The surface this antibody Fv covers is a helix bearing both charged and hydrophobic side chains, together with a neighboring loop and a patch near the C-terminus. It belongs to the MGS-like domain of the carbamoyl phosphate synthase large chain from Saccharolobus islandicus.

Target sequence: NRIPNKNGIALVYGDKNLDYLKDTAVNLVKFGLTVYSISELPLQGIETIDKTKAEELVRAKKVEIVVTDGYLKKFDYNIRRTAVDYNIPVILNGRLGYEVSKAFLDYDSLTFFEISEYGGGI

Starting Fv: VH: QVQLQESGPGLVKPSQTLSLTCSFSGFSLSTSDIAVGWIRQPSGKGLEWLAHISSDGSTDYNPSLKSRLTISKDTSKNQVSLKITSVTAADTAVYFCARLLERFKILDSWGQGTLVTVSS VL: DIQMTQSTSSLSASVGDRVTITCRASQSVGYDLNWYQQKPGKAVKLLIYWRSRLQSGVPSRFSGSGSGTDYTLTISSLQQEDFATYFCQQENSYPSTFGQGTKLEIK

Predicted starting complex, target first:
């Protein structure tokens, strides 16, 4: 399922492509997710939480998507590993994160939800 | 904690230049993706956006008024200023400044407004 | 420019009433539709942003909705402190524009 549940959490963080990461964060908030970062993202309105708290949220299956760029290899390994193990989408490119977040907003504005193959229609 | 306060001359004669200052606290224009803008309201009428200036110094103006407007900032003093040249009675209004969260596209904090009257 | 129209300039209501204020855009503004509350002599207050998101500190009796070019602000049970003027605003396209306002008065 590529469409996150509203009221879920997104993690958006990194040190590359900051403009794309910021726009991704805004779009995911617009979509209805609570957005946290684990590195300072200089954007008013986005809370930074410590890595341990973020890991706890992923382990509790409260995180719907992870978007990062800059690849903080050792620092965020447990987040990325646990997310993959739980089939939580992990996007490692800020531009891709932005395009995916735009797609979520476009889907939301069409007033219907498309479930794959046999999930029914509108 | 975010506060903005407008100051202005109160009364301005036609054809003169109106100068307004917004003083703010609880945030800084050194923070990226923040702007301060000006909105006005003639008596008994709606709100009209005038201009905003971003933390990076870029400016945007309402095209209908652009030739008469100049917005500027002093980041170290937490101030933003607006000048309107060649004023007429149509410029009589309450003038507000407000913080724009640029990426969110919202005016999340406003001042109380200051009345400026253009009269002979 | 995108024109924002609030066709009702004044609306009378009593405490406890459900009130709906409408705003029509000359073209769709997507998520970039905000609502503000204005009381004389006070700072304008952001109530609703992105069509339907409630600003922090705003009571839950306020809600926003909209589709296409038609947007609404609803107060589910009007309180004494809600008598004010309400403005919609679009930020979708430059220049940003506001509706003319709807003044909510005591019946």
């Amino acid at each position: 399922n590529r469409i996150p549940n509203k009221n879920g959490i997104a993690l958006v963080y990194g040190d590359k492509n900051l403009d794309y990461l910021k726009d991704t964060a805004v779009n995911l908030v617009k979509f209805g997710l609570t957005v946290y970062s684990i590195s300072e993202l200089p954007l008013q309105g986005i809370e930074t939480i410590d890595k341990t708290k973020a890991e706890e949220l992923v382990r509790a299956k409260k995180v719907e998507i992870v978007v990062t760029d800059g690849y903080l290899k050792k620092f965020d390994y447990n987040i990325r590993r646990t997310a993959v193990d739980y089939n939580i989408p992990v996007i490692l490119n800020g531009r891709l994160g932005y395009e995916v977040s735009k797609a979520f907003l476009d889907y939301d504005s069409l007033t219907f939800f498309e479930i794959s193959e046999y999930g029914g229609g509108i | 904690q975010v506060q903005l306060q407008e100051s202005g001359p109160g009364l301005v004669k036609p054809s003169q230049t109106l100068s307004l200052t917004c003083s703010f606290s609880g945030f800084s224009l050194s923070t990226s993706d923040i702007a301060v803008g000006w909105i006005r309201q003639p008596s008994g009428k709606g709100l009209e956006w005038l201009a905003h200036i971003s933390s990076d110094g870029s400016t945007d103006y309402n095209p209908s008024l652009k030739s008469r407007l100049t917005i500027s900032k002093d980041t170290s003093k937490n101030q933003v200023s607006l000048k309107i040249t060649s004023v007429t009675a149509a410029d009589t209004a309450v003038y507000f400044c407000a913080r724009l969260l640029e990426r969110f596209k919202i005016l999340d904090s406003w001042g109380q407004g200051t009345l400026v009257t253009v009269s002979s | 420019d995108i024109q924002m129209t609030q066709s009702t300039s004044s609306l009378s209501a009593s405490v406890g009433d459900r009130v709906t204020i409408t705003c029509r855009a000359s073209q769709s503004v997507g998520y970039d539709l905000n609502w503000y509350q204005q009381k004389p002599g006070k700072a304008v207050k952001l109530l609703i942003y992105w069509r339907s998101r409630l600003q922090s500190g705003v009571p839950s009796r306020f809600s926003g909705s909209g589709s296409g070019t038609d947007y609404t602000l609803t107060i589910s049970s009007l309180q004494q402190e809600d008598f004010a003027t309400y403005f919609c605003q679009q930020e979708n396209s430059y220049p940003s524009t506001f509706g003319q306002g709807t003044k909510l008065e005591i019946k």

Numbering runs sequentially along each chain and follows no antibody scheme. All structures and binding outcomes here are predictions, untested by experiment.

At the start, heavy-chain Arg103 in CDR-H3 forms salt bridges with target Asp19 and Asp23, while its neighbor Phe104 rests against target Val26 and Leu43. Heavy-chain Asp33 pairs with target Lys22, and light-chain Asp32 with target Lys30. Each variant is compared with the parent sequence, meaning the best design so far.

What happens to binding if we go with heavy-chain F104Y and light-chain Y31V/S52R? It is predicted to improve, and this variant becomes the parent sequence. Heavy-chain Tyr104 keeps the ring contacts with target Val26 and Leu43 and adds a hydrogen bond to the Gln44 backbone. Light-chain Arg52 pairs with target Asp108, though close to the positive Lys6, where serine had no lasting contact. Light-chain Val31 only grazes target Lys30, giving up the tyrosine's packing and its hydrogen bond to Asp108. The Fv shifts, and light-chain Arg51 also reaches that aspartate. The new polar contacts may outweigh the losses, but no single mutation can take the credit.

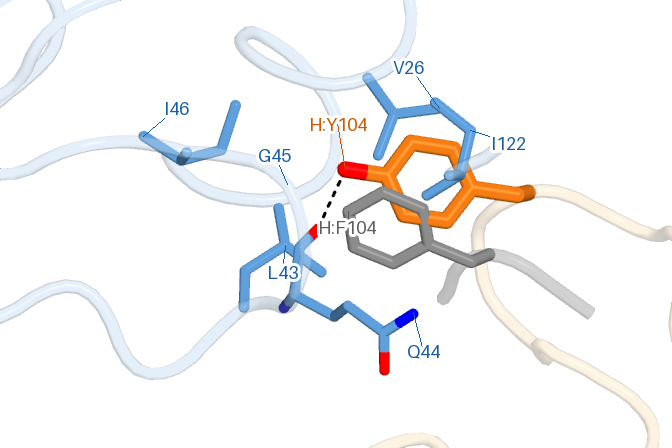
Heavy-chain F104Y near target Val26, Leu43 and Gln44, with the old side chain gray, the new one orange and target residues blue. In every panel, a dashed line is a polar contact in that particular model; the description keeps to bonds found in a majority of the models.

Should we prioritize light-chain E91M when choosing which binders to make? Yes, predicted binding rises, and the mutation is carried forward. Neither glutamate nor methionine at this CDR-L3 position touches the target steadily, and CDR-H3 even loses some packing against target Leu43 and Gln44. The contacts do not explain the gain.

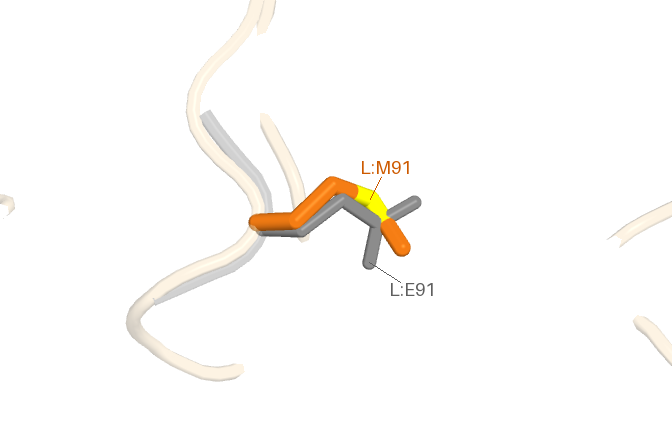
Light-chain E91M, with no target residue near enough to be drawn.

Does heavy-chain S32L with light-chain R51N/R52E make the binder stick better? No, modelled binding is far worse, and the Fv cannot be placed reliably. In the parent sequence, heavy-chain Ser32 hydrogen-bonds to the backbone of target Pro42. Both light-chain arginines pair with target Asp108, and the one at position 52 also engages target Phe113, Ser116 and Glu117. Removing both positive charges and putting a carboxylate beside this acidic patch could cause repulsion, although the mutations' effects cannot be separated.

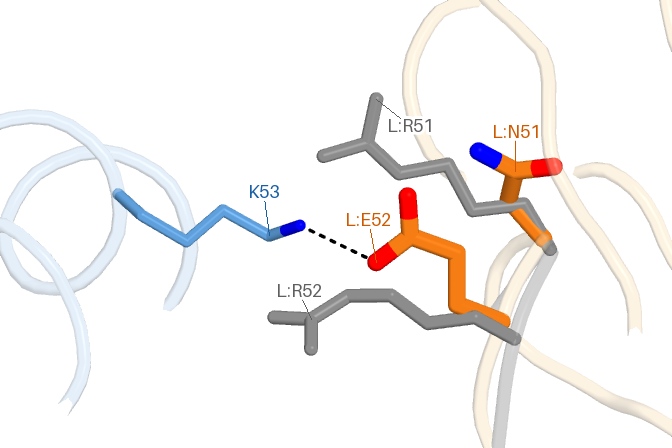
Light-chain R51N/R52E, with the old binder overlaid on the new pose and target Lys53 drawn.

Is heavy-chain I106W a favorable change? No, it is predicted to be strongly unfavorable. The CDR-H3 isoleucine only brushes target Ile122, and tryptophan finds no stable partner. The Fv moves, gaining some packing on target Leu43 and Gln44, but heavy-chain Arg103 no longer lies against target Asp19 and light-chain Arg52 loses its bridge to target Asp108. The bulky ring may disturb how the loop sits.

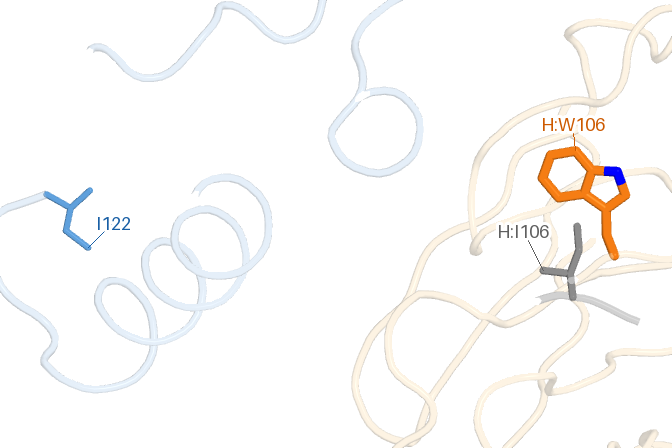
Heavy-chain I106W beside target Ile122.

Should heavy-chain S32L/R103Y/Y104F be considered a gain-of-binding variant? No, it shows a large computed loss of binding. Heavy-chain Leu32 trades a backbone hydrogen bond for packing against target Pro42. Heavy-chain Tyr103 contacts target Lys22 and Leu43 but cannot replace the salt bridges to Asp19 and Asp23. Heavy-chain Phe104 touches target Val26 and Val29 without the bond to Gln44. In the shifted pose, heavy-chain Asp33 also loses its bridge to target Lys22. Lost charge pairing is a plausible cause, though any of the mutations may contribute.

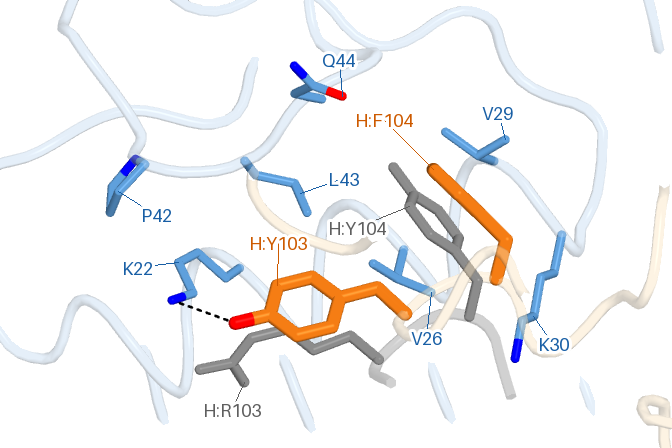
Heavy-chain R103Y/Y104F with target residues including Lys22, Val26, Leu43 and Gln44.

Suppose we introduce heavy-chain L101Y: what happens to binding? It is expected to stay put, so the parent sequence stands. The CDR-H3 leucine touched target Ile122, whereas tyrosine lies against Gln44. The Fv resettles, picking up contacts with target Pro42 and Val29 while losing the bridge to Lys22 and some packing on Asp19 and Leu43. Gains and losses appear to cancel.

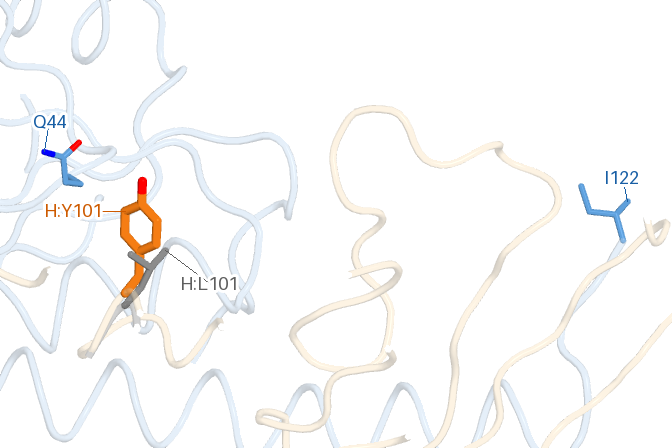
Heavy-chain L101Y with target Gln44 and Ile122.

What happens if we choose heavy-chain Y104L? Predicted binding gets much weaker. Tyrosine spanned target Val26, Leu43 and Ile122 while bonding to the Gln44 backbone, and leucine retains only Val26. The pose changes too, breaking the bridge from light-chain Arg51 to target Asp108. Hydrophobicity alone seems insufficient here, since leucine has neither the ring's reach nor a hydrogen-bonding tip.

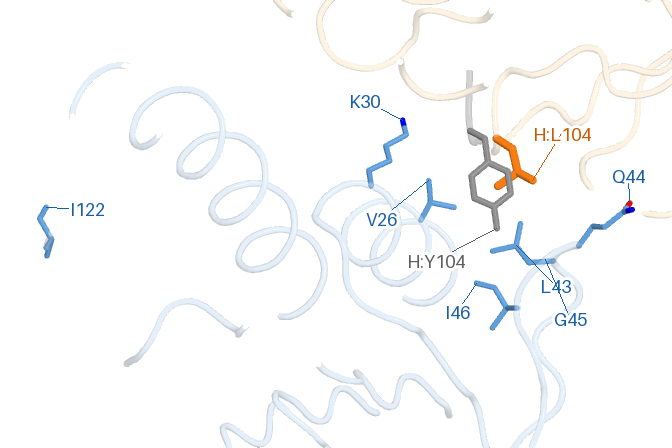
Heavy-chain Y104L among target residues including Val26, Leu43, Gln44 and Ile122.

Does heavy-chain Y104K deserve priority? No, computed binding falls sharply. Lysine still hydrogen-bonds to the backbone of target Gln44, but the tyrosine's packing is gone. As the Fv shifts, light-chain Arg52 and Arg53 lose their bonds to target Asp108 and Val29, respectively. Taken with the leucine result, this suggests that the site needs a broad aromatic surface, for which a hydrogen bond alone is no substitute.

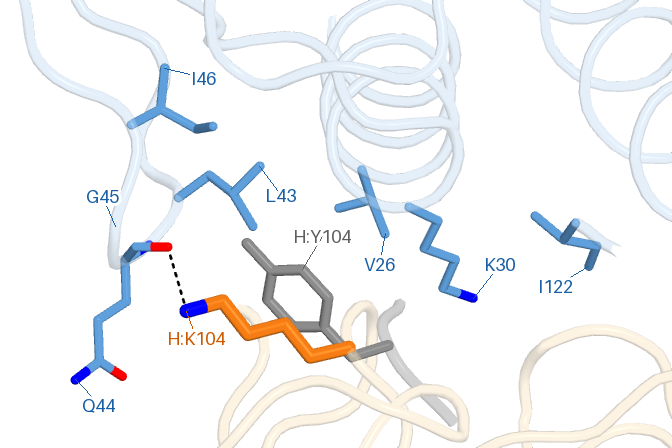
Heavy-chain Y104K among target residues including Val26, Lys30, Leu43 and Gln44.

Would heavy-chain S32F/D33F with light-chain D32K help the binder hold the target? No, binding is predicted to be much worse, and no dependable arrangement of the complex emerges. The replaced residues supplied a hydrogen bond to target Pro42 and salt bridges to Lys22 and Lys30. Phenylalanine cannot form a salt bridge, and the new lysine would face a like charge in the old pose. Those mismatches probably matter, but their individual shares are unknown.

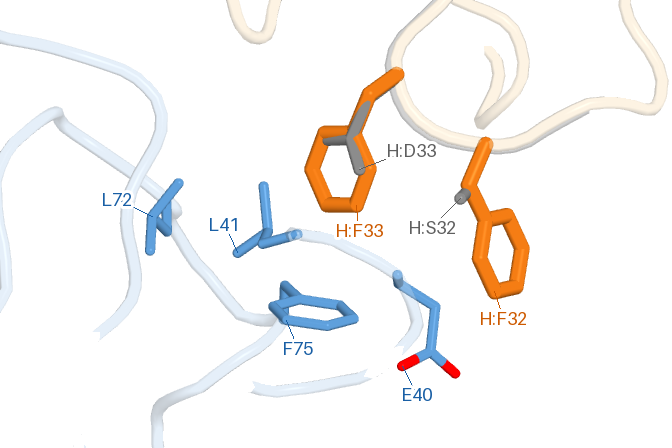
Heavy-chain S32F/D33F, with the old binder overlaid on the new pose and target Glu40, Leu41, Leu72 and Phe75 drawn.

Can we call light-chain Y49V favorable for binding? Yes, the prediction is favorable, and the mutation joins the parent sequence. This framework tyrosine lay against target Gly119 and hydrogen-bonded to its backbone, while valine makes no persistent contact. Elsewhere, heavy-chain Tyr104 gains packing on target Val29, and light-chain Arg53 loses a bond to the backbone of target Lys30. The smaller residue may let the central ring settle better, though the contacts give no clear explanation.

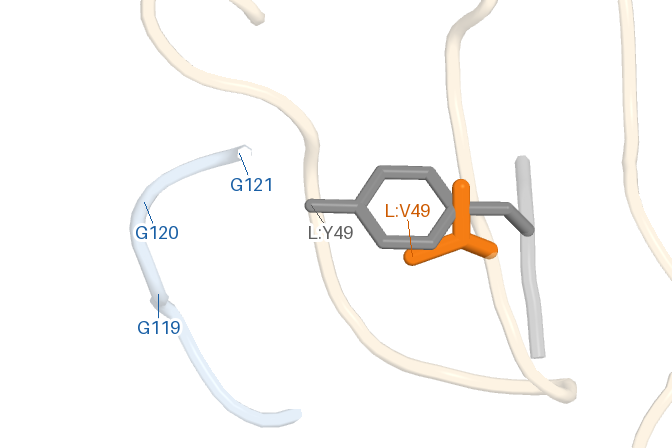
Light-chain Y49V beside target Gly119, Gly120 and Gly121.

Does heavy-chain Y104E/K105D with light-chain S56L count as a gain-of-binding variant? No, it loses a great deal of predicted binding, and its placement becomes uncertain. Heavy-chain Tyr104 covered target Val26, Val29 and Leu43, whereas heavy-chain Lys105 only skimmed target Lys30 and light-chain Ser56 had no regular partner. A carboxylate on that hydrophobic patch is the likeliest problem, given the earlier replacements of the ring, but this variant does not isolate it.

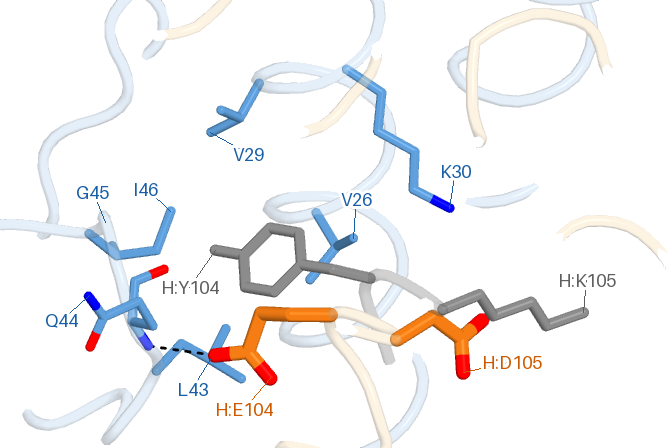
Heavy-chain Y104E/K105D with target residues including Val26, Val29, Lys30 and Leu43.

If we introduce light-chain R52S, where does binding go? It stays about level in the prediction, and the parent sequence keeps arginine. Returning to serine removes a salt bridge to target Asp108 and packing on Phe112, but also ends the close approach to the positive Lys6. These effects may offset each other, and neighboring light-chain Arg51 may be partner enough for the aspartate.

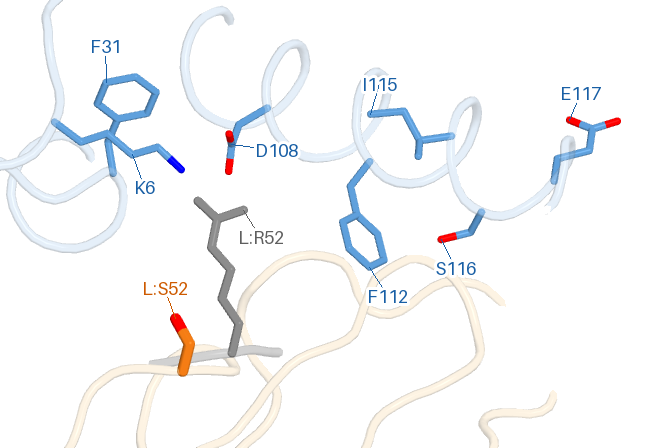
Light-chain R52S with target residues including Lys6, Asp108 and Phe112.

Is there reason to prioritize light-chain L54K? Not particularly, as modelled binding is essentially unchanged, and the mutation is not kept. Neither side chain at this CDR-L2 position holds a contact with the target. Heavy-chain Arg103 gains packing against target Leu43, with no evident benefit.

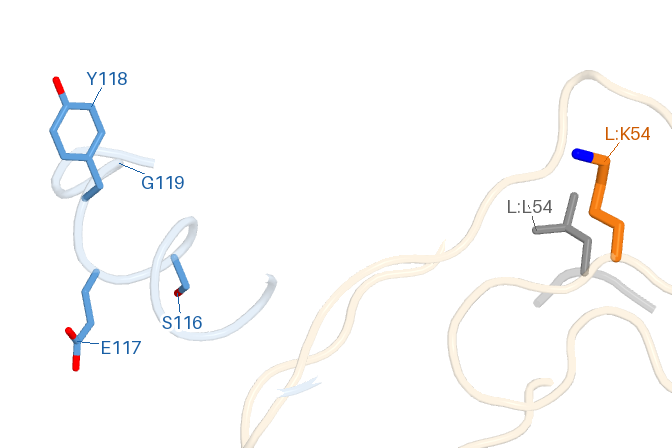
Light-chain L54K with target Ser116, Glu117, Tyr118 and Gly119.

Does light-chain S56N make the Fv stick more tightly? No, predicted binding stays roughly where it was, and serine is retained. Asparagine adds a hydrogen bond to the backbone of target Gly121 where serine had no steady partner, and other contacts form with target Glu114, Glu117 and Ile122. These all lie in the target's C-terminal tail, which may be too flexible to reward them.

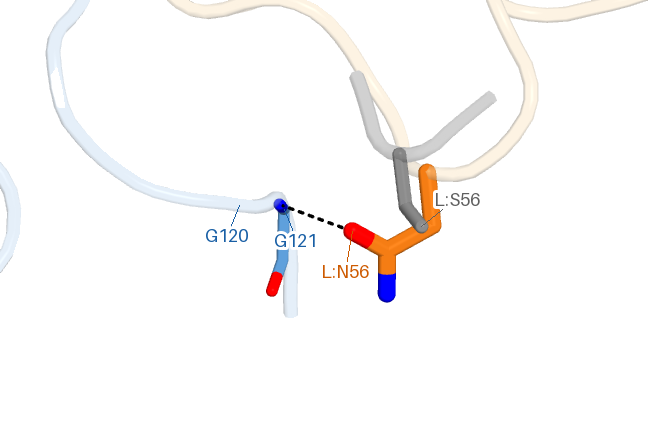
Light-chain S56N beside target Gly120 and Gly121.

The best design overall carries heavy-chain F104Y and light-chain Y31V/Y49V/S52R/E91M. It is predicted to bind far better than the starting Fv, with a confidently modelled interface.

Final Fv: VH: QVQLQESGPGLVKPSQTLSLTCSFSGFSLSTSDIAVGWIRQPSGKGLEWLAHISSDGSTDYNPSLKSRLTISKDTSKNQVSLKITSVTAADTAVYFCARLLERYKILDSWGQGTLVTVSS VL: DIQMTQSTSSLSASVGDRVTITCRASQSVGVDLNWYQQKPGKAVKLLIVWRRRLQSGVPSRFSGSGSGTDYTLTISSLQQEDFATYFCQQMNSYPSTFGQGTKLEIK

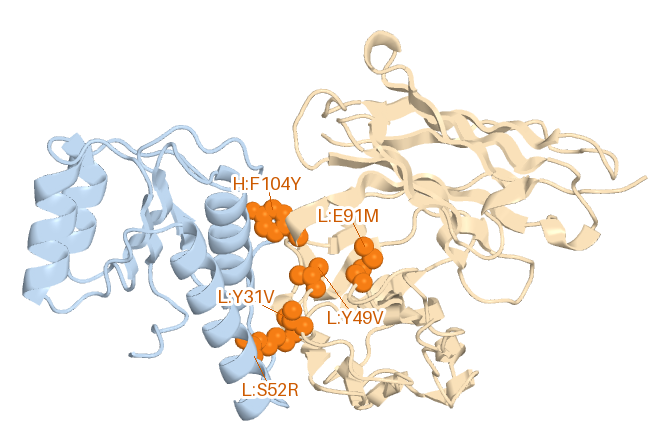
The whole final complex, with the target pale blue, the binder pale orange and side chains that differ from the start as orange spheres.

The predictions favor an aromatic center flanked by complementary charges. Heavy-chain Tyr104 covers target Val26, Val29 and Leu43 and bonds to the Gln44 backbone, although its advantage over phenylalanine is never tested alone. Nearby, light-chain Trp50 lies against target Val29 and Lys30.

Around this center, the favored design pairs heavy-chain Arg103 with target Asp19 and Asp23, heavy-chain Asp33 with target Lys22, light-chain Asp32 with target Lys30, and light-chain Arg51 with target Asp108. The mutational evidence for these pairs comes only from combined changes. Heavy-chain Ser32 and light-chain Arg53 add hydrogen bonds to the target backbone. On the light chain, position 52 accepts arginine or serine, while Val49 and Met91 are favored without steady target contact.

The predictions argue against nonaromatic residues at heavy-chain 104, tryptophan at heavy-chain 106, and combinations that remove or reverse the paired charges. Extra contacts with the target's tail bring no evident gain in predicted binding.